Antibody Fv design against the phage gp6-like head-tail connector protein

Target, the phage gp6-like head-tail connector protein: MLELEVVKKHCRIEPDFTDDDSLLTLYIGAASRYVETWTRRKMYESETSEGYADDPDSILPGDDVKAAMLLLIGHWYENRETVSVGQAATDIPFTVESLLQPYKIYGI

Starting Fv (heavy chain HC and light chain LC, each numbered sequentially): VH: QITLKESGPTLVKPTQTLTLTCSFSGFSLSTSEVNFGWIRQPPGKALEWLALIHSNDGERHTTSLKTRLTISKDTSKNQVVLTMTNMDPVDTATYYCARGPTTGEPSDEDDFIWGQGTTVTVSS VL: ELVLTQPPSVSAAPGQKVTISCSGSSSDFVFLQISWYQQLPGTAPKLLIYDDNNRPSGIPDRFSGSKSGTSATLGITGLQTGDEADYYCGTEDFSQKERVFGGGTELTVL

The two are predicted to dock like this:
């Protein structure tokens, strides 16, 4: 899964500055949820996760998925005074959609 | 041209099991990356989603009916089958099958096709 | 459990514009992608809009979709008598792993 240390580096936050750690942890959860709802897949931490082998609609946090999550979090963090978690899905960078498109399942 | 057609009984008695078949023409289950779903509409009421089967055999079912529903596909017969156990008069509805693309981005309205529906009445 | 709420009916004159709203009962709605369906009298539903605002090829551009906050909107311009139908929004309730339709909106063209 995406580590807080990597998120802080992406957002250009010093490792010892911890004032925003809880906000960024919230953003990691929101980004994970966004990937799942947009692709219509359940995210598992690894191929050994319980339920993964039996779920044909799974997604793993590979480098492309992690890159999409980092772009979301970076965007939300840059705009944190104007963005709430509930409103985070309405103005995403085009590159997020490009990274996730190969995984997207279309509904009926 | 792609078409879907629902078939099965039009009259079922309470407690019986309903089996509906969706047959296709214009494409092959064995070579297509498509999803199939079943939706019903009671007379004069809104659409109610029932179940879906993914091209990779993933299944979803509406929570309220999960124990009564089975969805499967038979690629050799180009068919998708819905089975619903313990039928009740409240299950009287028009039943639709539908298909849509699994992963490829849709290109036109023909990528999202519904059958014409089959009306099932549940009565003693 | 996600509930999609639509007005039961709307009406407008031929040539006018109408909008149909779809609102979600859950804060998760902002993450969801909304589809719109047209059901002409006596026929099966037809997809008009997927992923909030995309039209499949073959759907006239006078049909449009948008989403803002906890509400999605289907817009129809240049109304025609042939547009009289029931309109449904739909999406996925990912937490329950099921799809959900709104209650439907009856459009009357007067």

Nothing here is measured: every structure and every effect on binding is a model's prediction.

The first candidate has tyrosine in place of both HC Arg99, which grazes target Ile108, and LC Gln33, which rests on target Trp38 and hydrogen-bonds to target Lys104. It is predicted to be affinity-lowering, so the starting design remains the incumbent. The model cannot place it reliably on the target, and neither mutation can be blamed alone.

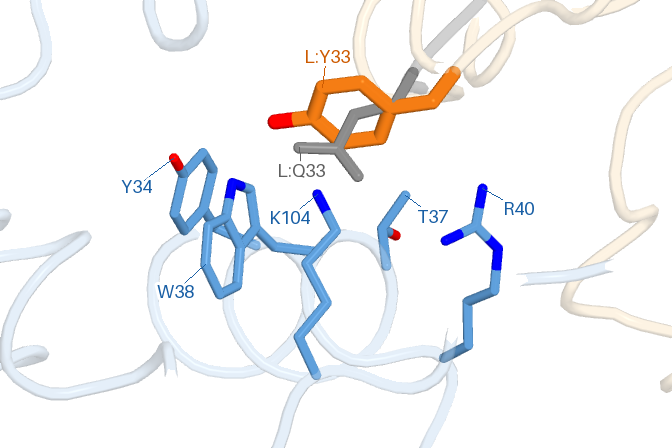
Tyrosine (orange) in place of LC Gln33 (gray), with target residues including Trp38 and Lys104 in blue. Dashes in these pictures mark polar contacts in a single prediction; the text follows the consensus of the predictions, so the two can differ.

Next comes isoleucine in place of HC Gly104, a CDR-H3 residue just within reach of target Tyr106. Per the model, binding moves upward, and this becomes the incumbent. The isoleucine also only brushes Tyr106, but hydrogen bonds to the target backbone appear elsewhere, from HC Arg60 to Arg40 and from LC Gln33 to Thr37 and Trp38. The benefit may be indirect, perhaps through a stiffer loop.

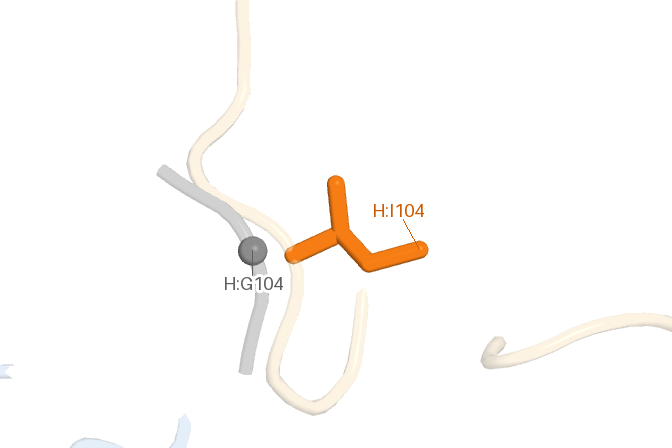
Isoleucine in place of HC Gly104, with no target residue near enough to draw.

Lysine in place of HC His54 is paired with tyrosine in place of HC Glu105. The histidine hydrogen-bonds to target Asp57 and touches Ile105, while the glutamate lies against target Tyr106. Our model estimates diminished binding, and both are dropped. The lysine forms a salt bridge with Asp57 and the tyrosine meets target Gln101, but LC Tyr37 stops packing against target Ile108, which may outweigh those gains.

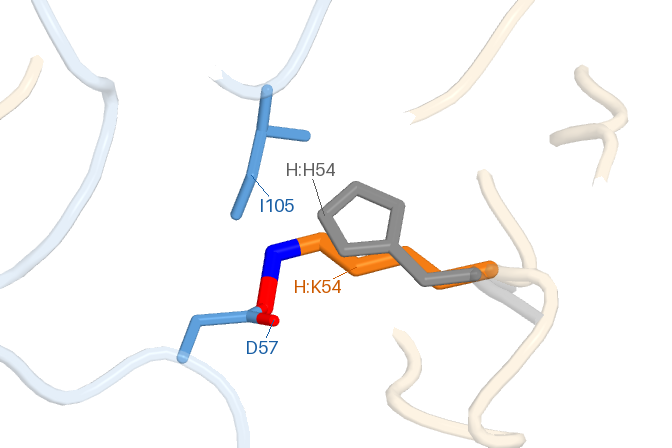
Lysine in place of HC His54, with target Asp57 and Ile105.

Valine goes in place of HC Thr102, whose backbone hydrogen-bonds to that of target Tyr106. The prediction classes it as affinity-lowering, and the incumbent stays. Valine keeps the bond and reaches target Ile105, while HC Leu52 loses target Ile108. These contacts do not clearly explain the result.

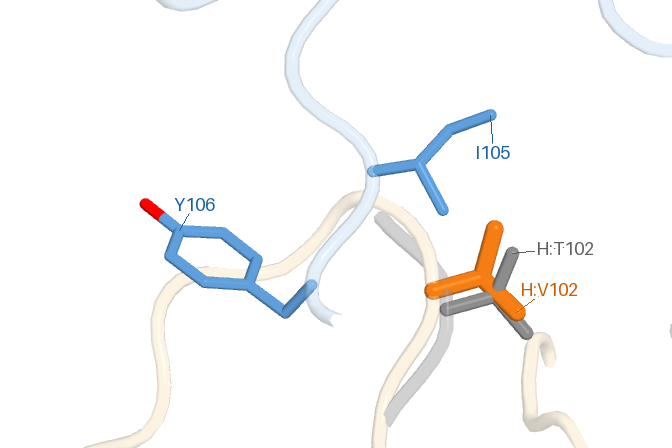
Valine in place of HC Thr102, with target Ile105 and Tyr106.

Another candidate has aspartate in place of LC Gln33, which lies on target Trp38 and hydrogen-bonds to Lys104 and the backbone of Thr37 and Trp38. Modelled binding falls far below the incumbent's, and the mutation is discarded. No dependable pose emerges. Burying a negative charge against the tryptophan is probably costly, even with a lysine nearby.

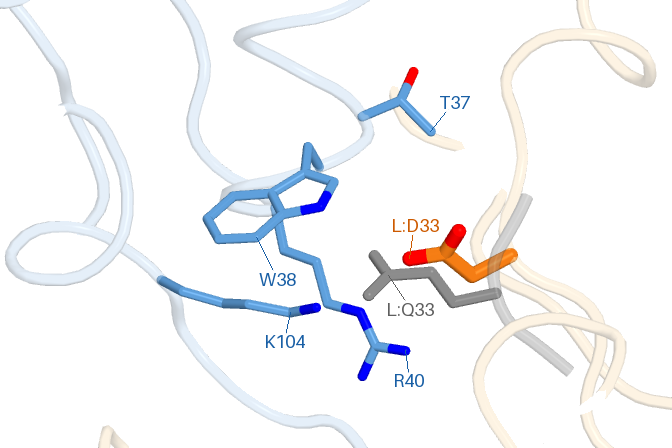
Aspartate in place of LC Gln33, with target Thr37, Trp38, Arg40 and Lys104.

Arginine in place of LC Phe31 removes a CDR-L1 ring that covers Arg33, Tyr34 and Thr37 on a target helix. Our model estimates about the same binding, so phenylalanine stays. The arginine still touches Arg33, despite their like charges, and Thr37. Elsewhere, HC Ile39 and HC Phe112 take over from HC Leu52 on target Ile108, and HC Asn56 loses a hydrogen bond to target Asp57. Gains and losses may cancel.

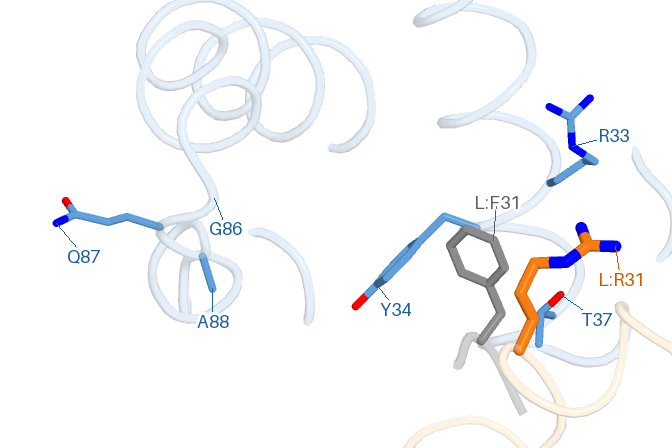
Arginine in place of LC Phe31, with target Arg33, Tyr34 and Thr37.

Tyrosine in place of HC His54 alters the CDR-H2 contact with target Asp57 and Ile105. It is predicted to be affinity-lowering and is not kept. The tyrosine still hydrogen-bonds to Asp57 and adds target Pro56, but HC Asn35, HC Asn56 and HC Arg60 lose hydrogen bonds. Despite gains at target Asp55 and Ile108, a longer side chain here, as with lysine, may unsettle the fit.

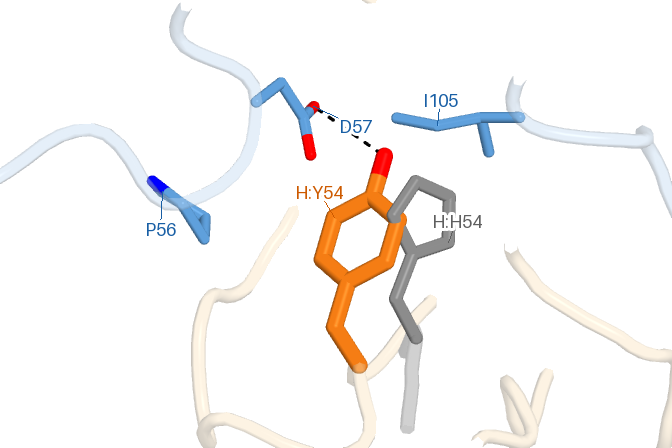
Tyrosine in place of HC His54, with target Pro56, Asp57 and Ile105.

In CDR-L3, arginine goes in place of LC Lys97, which forms a salt bridge with target Asp55. Per the model, binding rises, giving a new incumbent. Arginine keeps the bridge and adds a hydrogen bond to the backbone of target Asp57, probably because its broad guanidinium group can serve both. HC Phe112 also gains target Ile108, although HC His54 loses target Ile105 and HC Arg60 its bond to target Arg40.

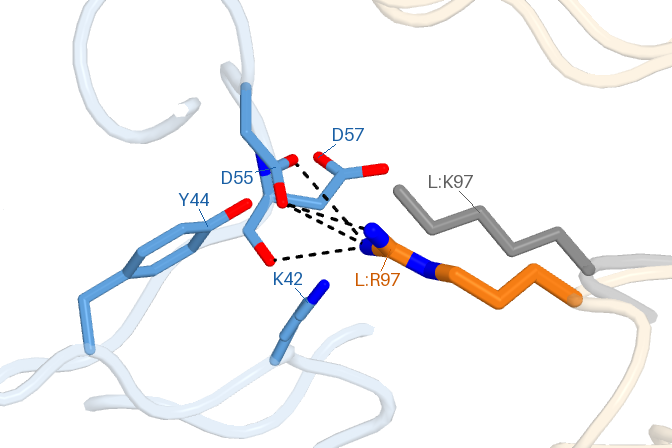
Arginine in place of LC Lys97, with target Lys42, Tyr44, Asp55 and Asp57.

Aspartate in place of HC Arg99, at the edge of target Ile108, comes with asparagine in place of LC Arg97, the partner of target Asp55 and Asp57. Our model estimates greatly diminished binding, and neither is retained. The pose is uncertain. Losing the salt bridge is a plausible cause, but the HC charge reversal could matter as much.

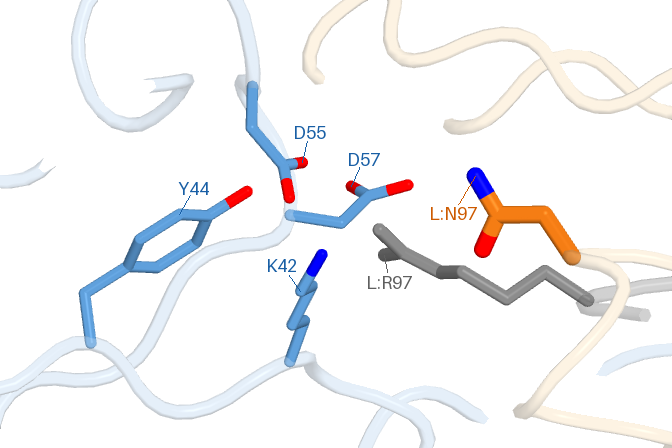
Asparagine in place of LC Arg97, with target Lys42, Tyr44, Asp55 and Asp57.

Leucine in place of LC Phe31 shrinks a residue that spans target Arg33, Tyr34, Thr37 and Ala89 and hydrogen-bonds through its backbone to Thr37. The prediction is roughly affinity-preserving, and the incumbent stands. Leucine touches only Thr37, which suggests, as arginine does, that the ring is dispensable.

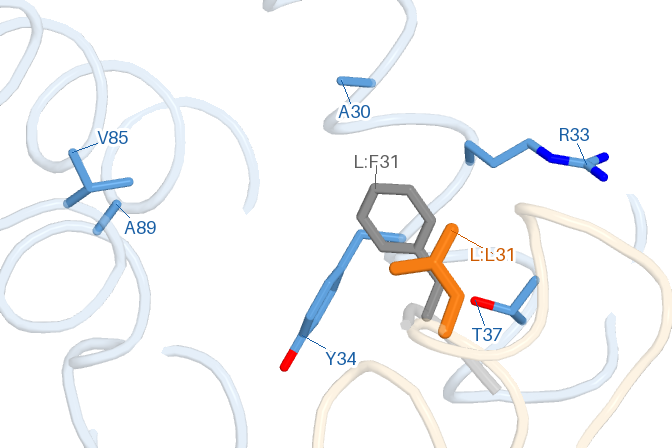
Leucine in place of LC Phe31, with target Arg33, Tyr34, Thr37 and Ala89.

The next mutation is leucine in place of HC Gly100, which skims target Gly107 and Ile108. Computed binding moves downward, so glycine stays. Leucine presses against Ile108, but HC Leu52 loses that contact, HC Asn56 its bond to target Pro56, and LC Phe31 its packing on target Arg33. The added bulk may shift the target in its site.

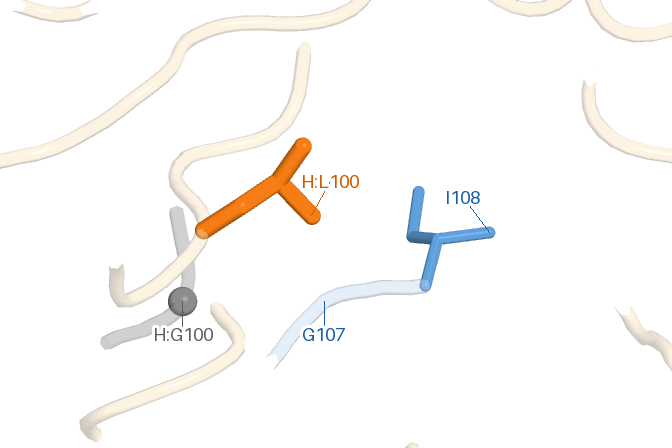
Leucine in place of HC Gly100, with target Gly107 and Ile108.

Tryptophan in place of HC Asn56 accompanies arginine in place of LC Phe94. The asparagine touches target Pro56 and hydrogen-bonds to its backbone, and the phenylalanine lies across target Glu36, Thr37 and Arg41. Our model estimates much weaker binding, and the incumbent holds. No reliable pose is found. Crowding by tryptophan or repulsion between arginine and target Arg41 could be responsible.

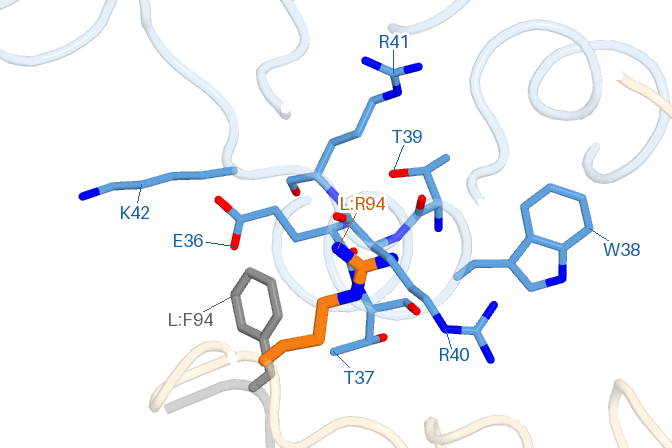
Arginine in place of LC Phe94, laid onto the earlier design's pose, with target Glu36, Thr37, Arg40 and Arg41.

Leucine in place of LC Gln33 replaces the amide that sits on target Trp38 and hydrogen-bonds to Lys104. This candidate is predicted to be affinity-enhancing and becomes the incumbent. Leucine keeps the Trp38 contact without the hydrogen bond, and HC His54 regains target Ile105. Together with the aspartate and tyrosine candidates, this suggests a site suited to a medium-sized nonpolar side chain.

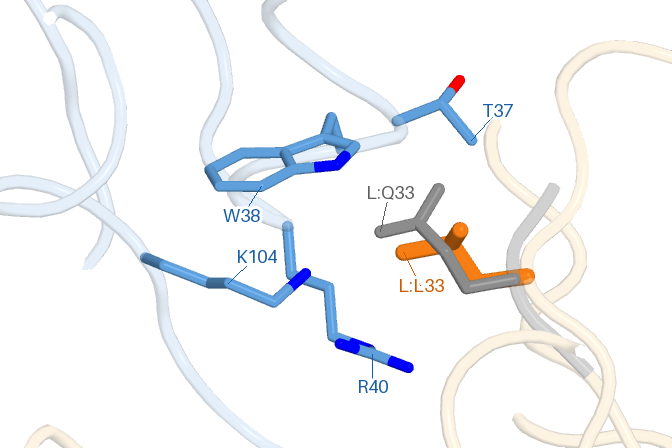
Leucine in place of LC Gln33, with target Thr37, Trp38, Arg40 and Lys104.

Methionine in place of HC Pro101 is combined with tyrosine in place of LC Asp51. The proline leans on target Tyr106, and the aspartate forms salt bridges with target Arg40 and Lys104. Per the model, binding drops steeply, and both are discarded. The candidate cannot be placed with confidence. Lost charge pairing, a looser CDR-H3 or both may be the cause.

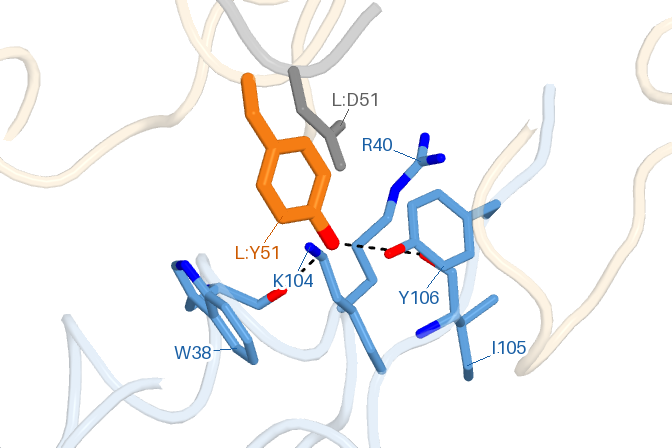
Tyrosine in place of LC Asp51, with target Trp38, Arg40, Lys104 and Tyr106.

Arginine in place of HC Asn35 comes with tyrosine in place of HC Gly58. The asparagine hydrogen-bonds to the backbone of target Tyr106, and the glycine scarcely meets target Pro56. Our model estimates boosted binding, and both enter the incumbent. The arginine forms a salt bridge with target Asp57 and touches Ile105, though it nears the like-charged Arg41. The tyrosine covers target Asp54, Asp55 and Pro56. HC Ile39 and HC Ala98 replace HC Leu52 against target Ile108, HC His54 shifts from Ile105 to Pro56, and HC Asn56 loses its bond to Pro56. Fuller engagement of this acidic stretch probably helps, but neither mutation can be credited alone.

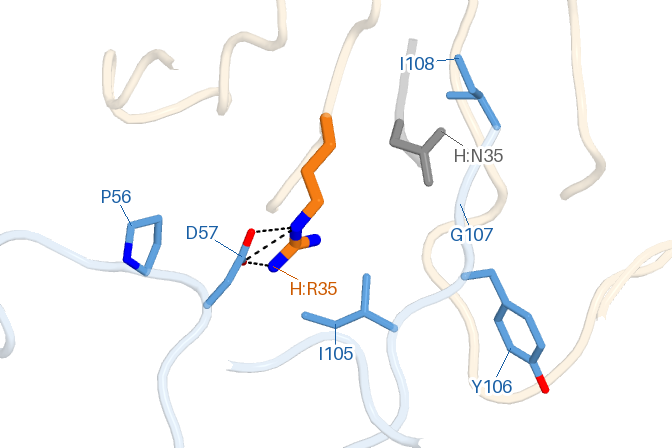
Arginine in place of HC Asn35, with target Asp57, Ile105 and Tyr106.

The best design overall is: VH: QITLKESGPTLVKPTQTLTLTCSFSGFSLSTSEVRFGWIRQPPGKALEWLALIHSNDYERHTTSLKTRLTISKDTSKNQVVLTMTNMDPVDTATYYCARGPTTIEPSDEDDFIWGQGTTVTVSS VL: ELVLTQPPSVSAAPGQKVTISCSGSSSDFVFLLISWYQQLPGTAPKLLIYDDNNRPSGIPDRFSGSKSGTSATLGITGLQTGDEADYYCGTEDFSQRERVFGGGTELTVL

It carries HC Arg35, HC Tyr58, HC Ile104, LC Leu33 and LC Arg97, and is predicted to bind far better than the start, with a confidently modelled interface.

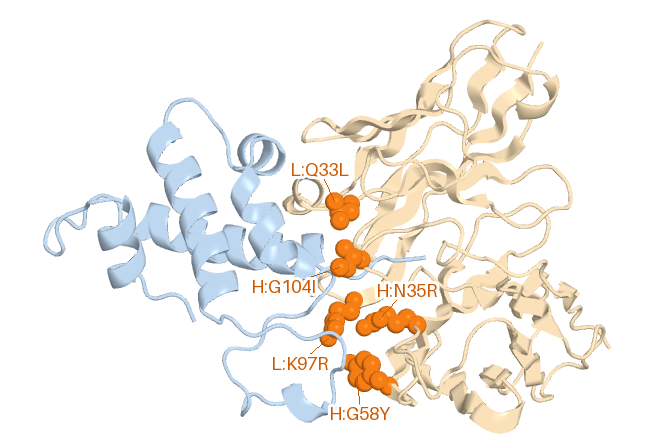
The final complex, with the target pale blue, the binder pale orange and side chains that differ from the start as orange spheres.

The predictions favor a binder that surrounds the target's C-terminal tail with nonpolar and aromatic side chains. HC Pro101, HC Pro106, HC Phe112 and LC Tyr50 meet target Tyr106, while HC Ile39, HC Ala98, HC Phe112 and LC Tyr37 enclose target Ile108. Nearby, isoleucine is preferred to glycine at HC 104. The target's acidic stretch from Asp54 to Asp57 suits arginine at LC 97 and, as a pair, arginine at HC 35 with tyrosine at HC 58. Basic target residues are met by aspartates, with LC Asp51 at Arg40 and Lys104 and LC Asp28 at Arg33. Target Trp38 favors leucine at LC 33, whereas LC 31 accepts phenylalanine, leucine or arginine.

The predictions disfavor negative charge at LC 33, bulk at HC 100, longer side chains at HC 54 and valine at HC 102. HC Asn56, HC Arg99, HC Pro101, LC Asp51 and LC Phe94 also seem best retained, although that evidence comes only from paired mutations.